# Editing a nanobody against a proteophosphoglycan

The target was a proteophosphoglycan from Alphaproteobacteria, possibly a single domain of it.

Target sequence: MGRRVQEGDFDFFSEEIPQSALDLPVPLEGRSYCGDLDIRIDQAGVWYYNGTPIGRKEMVCLFASILMRAEDGVYWLISPTEMGRIEVEDAPFIATQIFTHGEGEDQIISFCTNVDKLITISEDVPIIMKPSPVTGVLTPYVAMPGAIEARIERAVYYDLVEHGTAMDLDDEKIFGVWSSGSFFPLGSLQDSDA

Starting nanobody, numbered sequentially like the target: EVQLVESGGGLVQAGGSLRLFCAASGFTFSNDIMAWLRQAPGKRREWVALILKDGYALYADSVKDRFTISRDNAKNTVSLQMNSLKPEDTAIYFCARIESGGDILWGQGTQVTVSS

Predicted structure:
């Protein structure tokens, strides 16, 4: 059904193969381009196909395992033979559980997502506070490999904060959490100029 | 009555090939996800391949590069080409339609036996 991508195709079929596909971190040769797959992940992390929720978690987890994000922020499902674009309203994954080990600077924080991915927070997999693309409100995310994001659920964020500490950095008090030997700021405890 | 009927199973020697067919009856073809699953004796039923309405196909790691799923919307059929068969591919193979809302319509299954 979909058109197979081949070497040199991009100039000839640029109107059919969107720019986002060219910015994917994998070779495109040998894969069929299937267009928009009619898959959407809403801001609650629910996966839809053809307008209705995908009711089988094992299928959601399967699709999640082949998810990739292009440099322009567009999400794709990429298998060895197929590629297709999907819609993501906020983040494709939601961190719904937190686990901690150790204390102080030896603490290790991990999350489990709604698609059963385990994520350990480290320098390479940081917590990032940024405005939500949906609400504009400062919201906690995990930056996973390949720039894929998991949004931290509010109840989980409360639990995360309980494992945090204040740290003095250049005359500012910064609240954050230690994990894997690195400190991840969550907010300033001083005036907004901090 | 809405039904899925599998055919094409049988006994084959390791390294051989089989092609399974799944025919739909009692309904017009839809936008639903079509899939093949299999169940070996004493094992859970596992997915093998699936295919979306526009031909996007996805395979279990154990069968990728060896199996090919395809669909013919005009004929209301789905097929599974199985090459380089191994004894561990021995199972009952089921055609499935994943309907809106996540309900599954199952076929009765077709036996595939791969002898060493």
């Amino acid at each position: 059904m979909g058109r197979r991508v081949q070497e040199g195709d991009f100039d000839f079929f640029s109107e059919e193969i969107p720019q986002s596909a060219l910015d994917l971190p994998v070779p495109l040769e040998g894969r069929s381009y299937c267009g928009d797959l009619d898959i959407r992940i809403d801001q609650a992390g629910v996966w839809y196909y053809n307008g209705t929720p995908i009711g089988r978690k094992e299928m959601v987890c399967l699709f999640a395992s082949i998810l990739m994000r292009a440099e322009d922020g567009v999400y794709w499902l990429i298998s060895p033979t197929e590629m297709g674009r999907i819609e993501v309203e906020d983040a494709p994954f939601i961190a719904t559980q937190i686990f901690t080990h150790g204390e102080g600077e030896d603490q290790i924080i991990s999350f489990c997502t709604n698609v059963d991915k385990l994520i350990t927070i480290s320098e390479d997999v940081p917590i990032i506070m940024k405005p939500s693309p949906v609400t504009g409100v400062l919201t906690p995310y995990v930056a996973m490999p390949g720039a894929i994001e998991a949004r931290i659920e509010r109840a989980v964020y409360y639990d995360l904060v309980e494992h945090g500490t204040a740290m003095d950095l250049d005359d500012e008090k910064i609240f954050g959490v230690w994990s894997s030997g690195s400190f991840f700021p969550l907010g300033s405890l001083q005036d907004s100029d901090a | 009555e809405v039904q899925l009927v599998e055919s094409g199973g049988g006994l084959v020697q390791a390294g051989g090939s089989l092609r399974l067919f799944c025919a739909a009856s009692g309904f017009t073809f839809s936008n639903d996800i079509m899939a093949w699953l299999r169940q070996a004796p004493g094992k859970r039923r596992e997915w093998v391949a699936l295919i979306l309405k526009d031909g996007y196909a996805l395979y279990a790691d154990s069968v990728k590069d060896r199996f090919t799923i395809s669909r013919d919307n005009a004929k209301n059929t789905v097929s599974l080409q199985m090459n380089s068969l191994k004894p561990e591919d021995t199972a009952i193979y089921f055609c499935a339609r994943i309907e809106s809302g996540g309900d599954i319509l199952w076929g009765q299954g077709t036996q595939v036996t791969v002898s060493s």

All structures and binding outcomes here were predicted by computation, and none was measured.

## Round 1

The starting design, the first reference, received N31I+L58Y+S100F. Asn31 in CDR1 had contacted the target's Tyr49 and Asn50, Leu58 in CDR2 its helical Leu62, Phe63 and Ile66, and Ser100 in CDR3 its Thr52.

The variant ranked far worse and was dropped. It could not be placed reliably on the target, perhaps because the new rings crowded the interface.

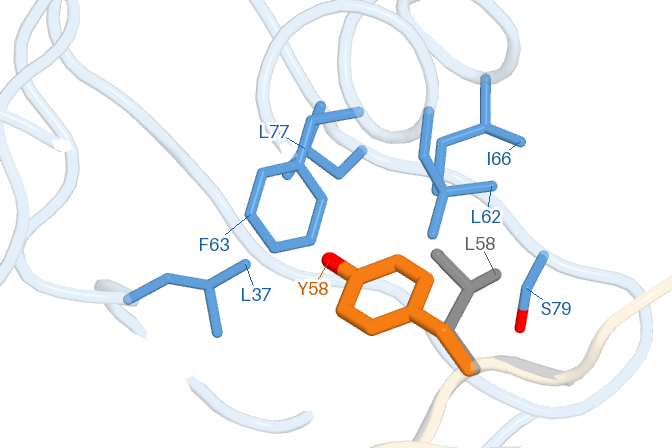
L58Y laid onto the reference pose near target Leu62, Phe63 and Ile66, with the old side chain gray, the new one orange and target residues blue. The close-ups each come from a single predicted structure, whose polar contacts are dashed; the text follows the consensus of the predictions, so the two can differ.

## Round 2

L52I+D54G+I98D altered CDR2 and CDR3. Leu52 had rested on the target's Leu37 and Tyr49, and Ile98 on its Met59, while Asp54 only grazed the surface.

Predicted affinity decreased sharply, and the edits were discarded. No dependable complex emerged. Placing a charged aspartate against nonpolar methionine was one plausible cost.

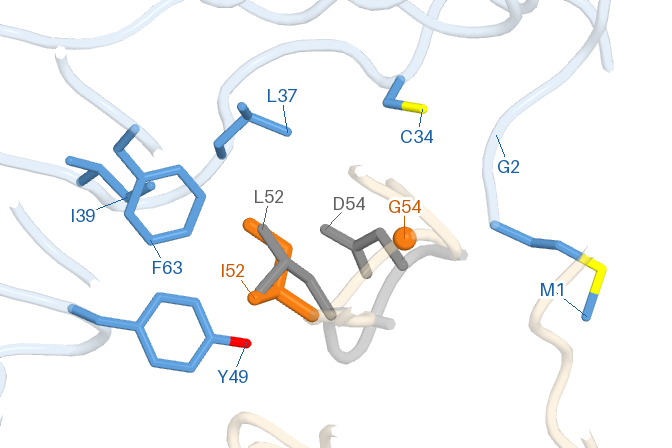
L52I+D54G beside target Gly2, Cys34, Leu37 and Tyr49.

## Round 3

N31Y+I33F+G102V enlarged three side chains. Asn31 had made a backbone hydrogen bond to target Tyr49, Ile33 in CDR1 had lain against target Tyr49 and Met59, and Gly102 in CDR3 had brushed target Gly55 and Arg56.

The design was far inferior by the score and was set aside. Its binding mode was uncertain, possibly because the added bulk did not fit.

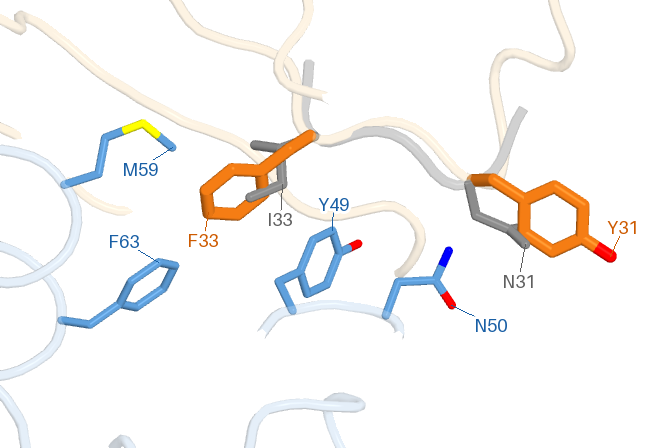
N31Y+I33F near target Tyr49, Asn50 and Met59.

## Round 4

N31D+I33V+Y56E revisited both CDR1 positions and replaced Tyr56 in CDR2. That tyrosine had covered the target's Cys34, Leu37, Leu77, Glu82 and Met83, and hydrogen-bonded to the backbone of its Leu77.

The combination was predicted to be very harmful and was not kept. No trustworthy placement was found. Glutamate may have suited neither the largely nonpolar patch nor the like charge of target Glu82.

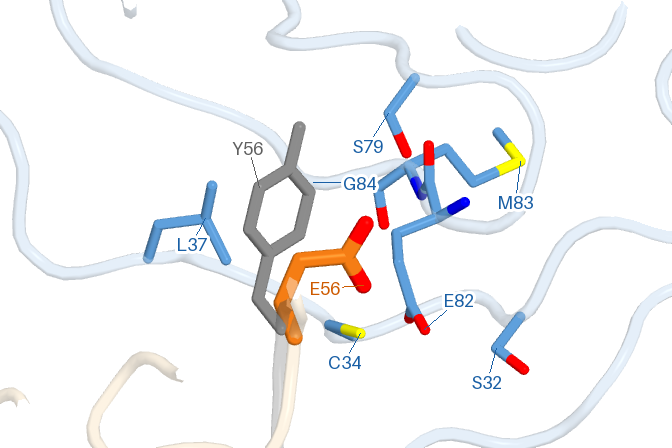
Y56E superimposed on the reference pose among target Leu37, Glu82 and Met83.

## Round 5

L52T+I104A shortened Leu52, which had met the target's Leu37 and Tyr49, and Ile104 in CDR3, which had leaned on its Arg56.

This variant was predicted to bind much worse, so the reference stayed. The interface was left undefined, but shrinking both side chains may have removed useful packing.

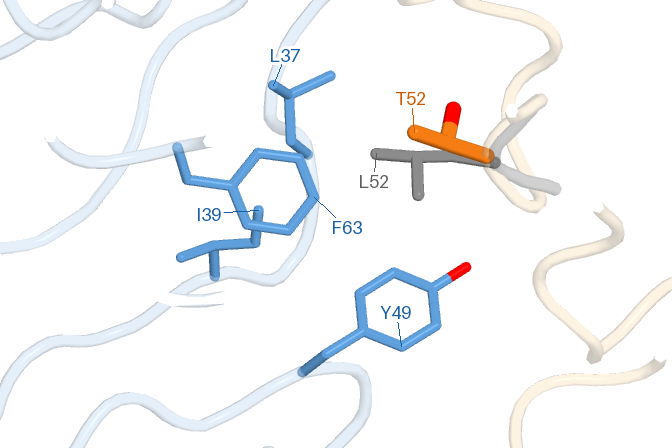
L52T overlaid on the reference pose beside target Leu37 and Tyr49.

## Round 6

L52F+Y56R+S100Y changed Leu52 and Tyr56, which had both touched target Leu37, and Ser100, which had sat against target Thr52.

It ranked far below the reference and was abandoned. The model settled on no convincing arrangement. Arginine might have paired with target Glu82, but would also have brought charge into nonpolar surroundings.

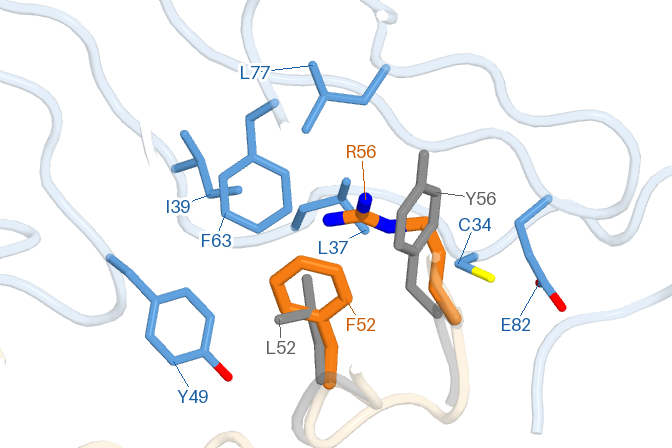
L52F+Y56R laid onto the reference pose near target Leu37, Tyr49 and Glu82.

## Round 7

L52F+A57K+Y59L lay entirely in CDR2. Leu52 had packed against the target's Leu37 and Tyr49, whereas Ala57 and Tyr59 had merely skimmed the region around its Thr81.

Predicted affinity again decreased steeply, and nothing was retained. The complex was unresolved. L52F, shared with round 6, was a suspect, although it was never tested alone.

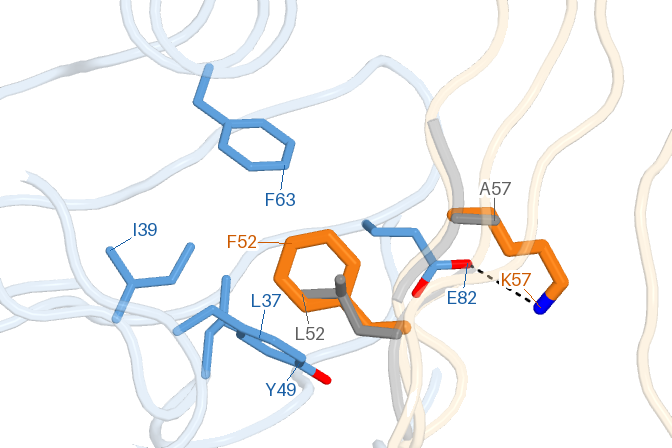
L52F+A57K near target Leu37, Tyr49 and Glu82.

## Round 8

Y56M+G101L replaced the tyrosine on the target's Leu37, Leu77 and Met83 patch, and a CDR3 glycine that had hardly reached target Pro53 and Gly55.

The variant was superior by the score and became the reference. Met56 gave up the hydrogen bond and the contact with target Cys34, but kept the other packing and reached target Ile78. Leu101 settled against target Thr52.

Elsewhere, the binder's Leu50 gained contact with target Leu62, its Leu52 with target Phe63, and its Ser100 formed a backbone-to-backbone hydrogen bond with target Gly55. Flexible methionine may have fitted the patch more comfortably than a ring, though either edit could have produced the gain.

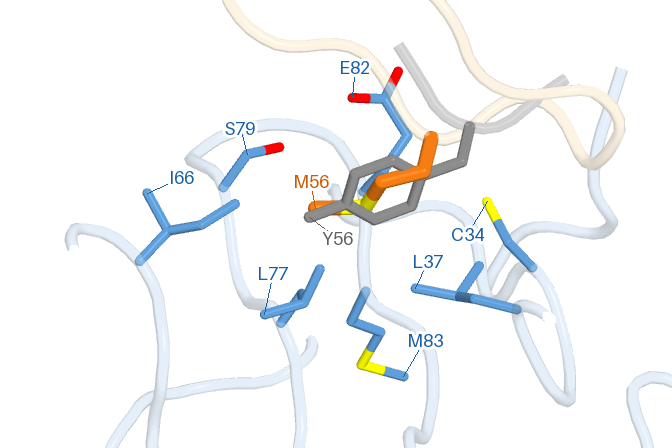
Y56M among target Leu37, Leu77, Glu82 and Met83.

## Round 9

D32S+I33P+G102P was made on the new reference. Asp32 had grazed target Tyr49, Ile33 had packed on target Tyr49 and Met59, and the backbone of Gly102 had hydrogen-bonded to target Arg56.

The edits were predicted to be strongly harmful and were rejected. No reliable pose remained. Proline restricts the backbone and lacks an amide hydrogen, so either loop could have been distorted.

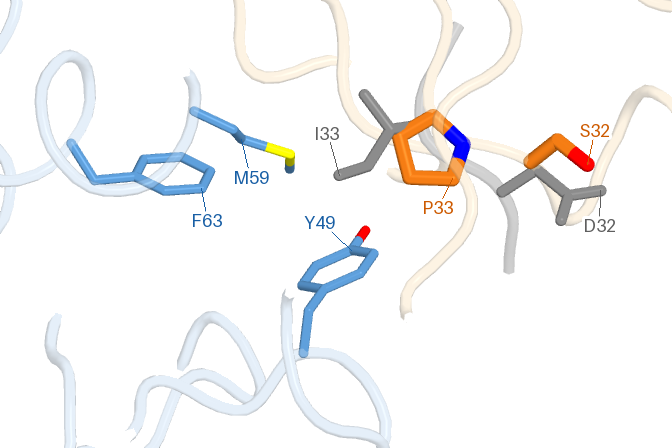
D32S+I33P beside target Tyr49, Met59 and Phe63.

## Round 10

L52E+D54K+L58I changed three CDR2 residues. Leu52 had touched the target's Tyr49 and Phe63, Asp54 had been in slight contact with its Cys34, Asp36 and Leu37, and Leu58 had lain along its helix.

Predicted affinity increased, and all three edits were carried forward. Glu52 both packed against and hydrogen-bonded to target Tyr49. Lys54 formed a backbone-to-backbone hydrogen bond with target Gly2 and also bonded to the backbone of target Asp36. Ile58 kept the leucine's partners, while the binder's Asn31 lost its packing on target Asn50.

The new hydrogen bonds probably helped, as might exchanging a negative charge for a positive one near target Asp36. The individual contributions could not be separated.

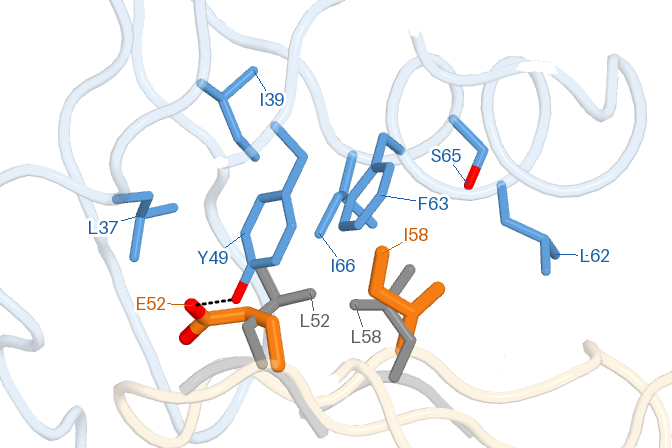
L52E+L58I against target Tyr49, Leu62, Phe63 and Ile66.

## Round 11

K54D+M56F+L101G restored two starting residues and put a ring at position 56. Lys54 had bonded to the target's Gly2 and Asp36, Met56 had occupied its Leu77 patch, and Leu101 had touched its Thr52.

The variant was predicted to bind far worse and was discarded. Its placement was unreliable, perhaps because three contact sites were disturbed together.

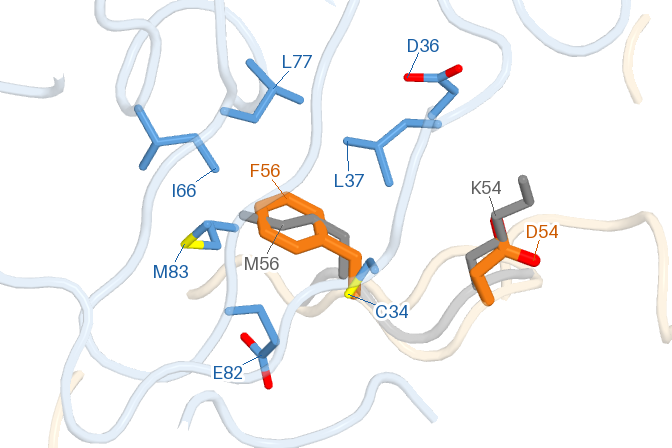
K54D+M56F superimposed on the reference pose near target Asp36, Leu77 and Met83.

## Round 12

E52V+I58M replaced the glutamate bonded to target Tyr49 and the isoleucine resting on target Leu62, Phe63 and Ile66.

The pair ranked much worse and was not adopted. No credible complex was obtained. Valine could not have kept the side-chain hydrogen bond, and methionine may have matched the helix less well than leucine or isoleucine.

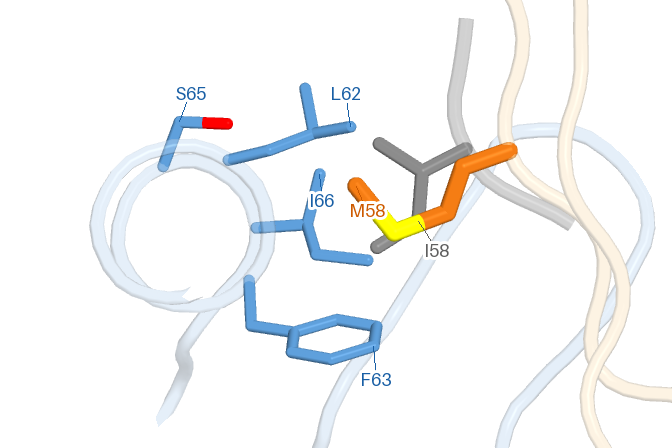
I58M beside target Leu62, Phe63 and Ile66.

## Round 13

G55F+G102K gave side chains to two glycines. Gly55 in CDR2 had only brushed the target's Met1, Gly2, Cys34 and Glu82, while Gly102 had made a backbone hydrogen bond to its Arg56.

The result was far inferior by the score, and both glycines stayed. Phe55 just grazed target Cys34 and Glu82, and Lys102 lost the bond to target Arg56. The binder's Ser100 also lost its hydrogen bonds to the backbones of target Tyr49 and Gly55. This suggested that CDR3 had shifted, possibly through lost flexibility or repulsion between lysine and arginine.

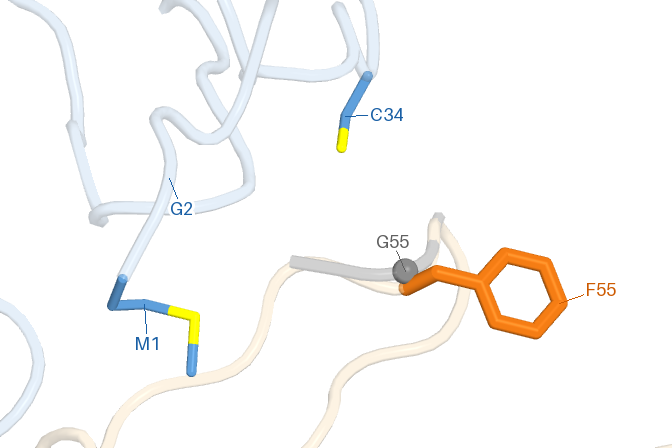
G55F near target Met1, Gly2 and Cys34.

## Round 14

L50Y+E52I altered two CDR2 residues: Leu50, which had packed on target Phe63, and Glu52, the hydrogen-bonding partner of target Tyr49.

Predicted affinity decreased greatly, and the reference stood. Tyr50 lay against the target's Met59 and Leu62 instead, and Ile52 touched its Leu37, Tyr49 and Phe63 without a hydrogen bond. The binder also lost bonds from Lys53 to target Asn50 and from Ser100 to target Tyr49, and Met56 left target Ser79. The new nonpolar packing apparently did not repay these losses.

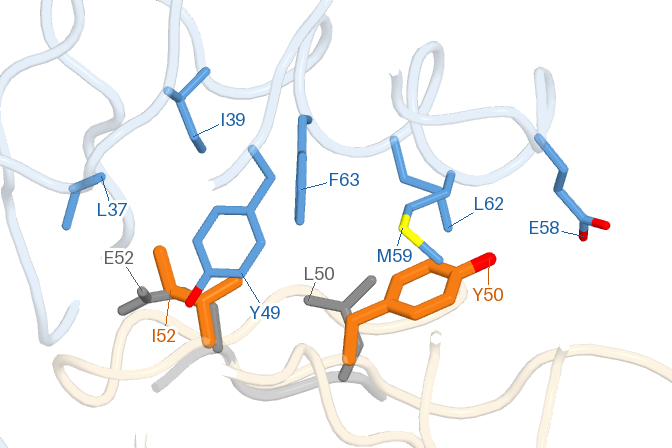
L50Y+E52I among target Tyr49, Met59, Leu62 and Phe63.

## Round 15

N31P+L50R replaced Asn31, whose backbone now bonded to target Asn50, and Leu50, which sat against target Phe63.

Together they were predicted to be very harmful and were dropped. The binding mode was indeterminate. Arginine probably suited the hydrophobic helix face poorly, and proline may have bent CDR1.

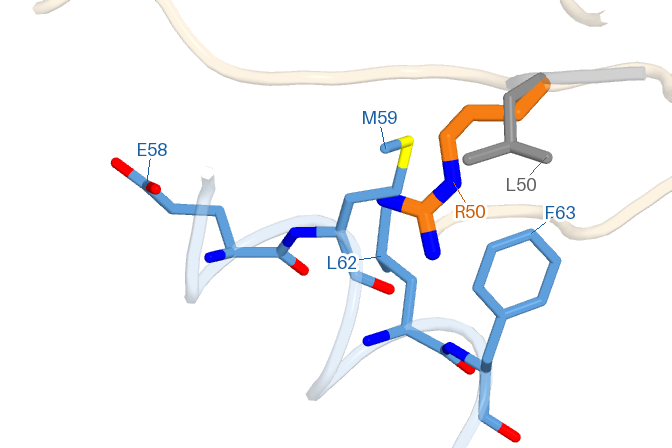
L50R overlaid on the reference pose near target Met59, Leu62 and Phe63.

## Round 16

M56Y+S100F returned tyrosine to the target's Leu77 patch and replaced Ser100, which had packed on target Thr52 and bonded to the backbones of target Tyr49 and Gly55.

The variant ranked far worse and was set aside, with no dependable pose. The starting design had accommodated Tyr56, so suspicion leaned toward Phe100. Rings at that position had also accompanied losses in rounds 1 and 6.

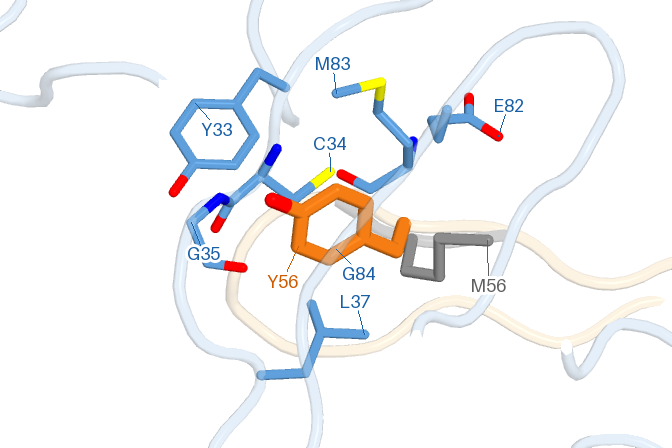
M56Y laid onto the reference pose beside target Cys34, Leu37 and Met83.

## Round 17

K54D+M56F repeated round 11 while keeping Leu101. Lys54 had engaged the target's Gly2 and Asp36, and Met56 its Leu37, Leu77 and neighbours.

The design was predicted to bind much worse and was rejected. It too lacked a reliable placement, so the earlier loss had not required L101G. Renewed repulsion from target Asp36, the rigid ring, or both could have been responsible.

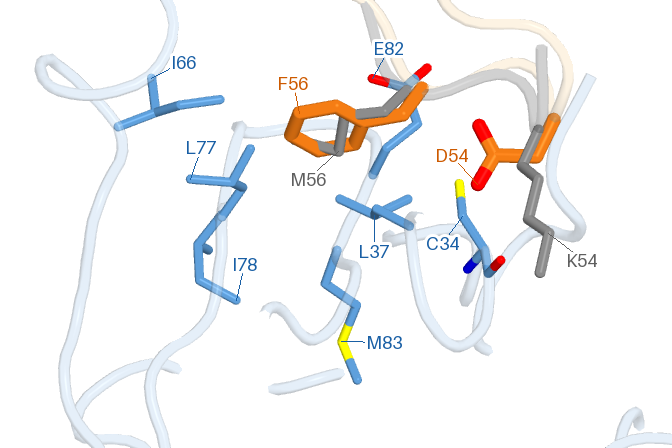
K54D+M56F superimposed on the reference pose near target Cys34, Leu77 and Met83.

## What the predictions favor

The best design came from round 10 and carried L52E+D54K+Y56M+L58I+G101L. It ranked far better than the start, with a moderately confident predicted interface.

Final sequence: EVQLVESGGGLVQAGGSLRLFCAASGFTFSNDIMAWLRQAPGKRREWVALIEKKGMAIYADSVKDRFTISRDNAKNTVSLQMNSLKPEDTAIYFCARIESLGDILWGQGTQVTVSS

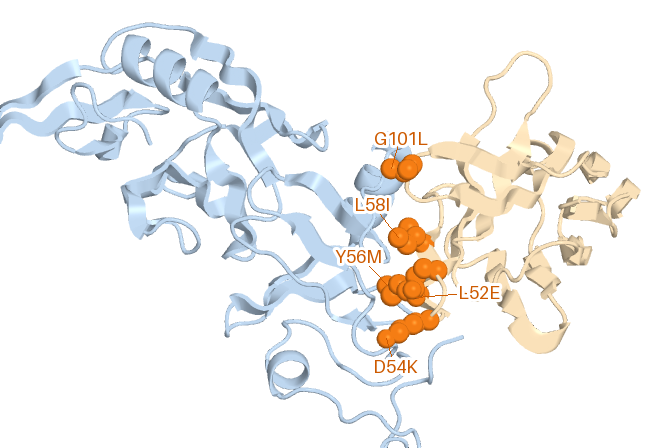
The final complex, with the target pale blue, the binder pale orange and side chains that differ from the start as orange spheres.

The predictions favored aliphatic side chains on the target's nonpolar surfaces. The binder's Ile33, Leu50, Ile58 and Ile98, with framework Trp47, covered the helix bearing target Met59, Leu62, Phe63 and Ile66. Met56 fitted the patch around target Leu37, Leu77 and Met83.

Polar contacts were favored alongside this packing: Glu52 to target Tyr49, Lys53 in a salt bridge with target Asp38, and Lys54 to the backbones of target Gly2 and Asp36. In CDR3, small residues at 100 and 102 supported hydrogen bonds, while Leu101 and Ile104 packed on target Thr52 and Arg56.

The predictions argued against charges at binder positions 50, 56 and 98, added rings at 33, 50, 52, 58 and 100, prolines in the contact loops, and replacing Gly55 or Gly102. Because every edit came with others, these preferences were inferred from combinations.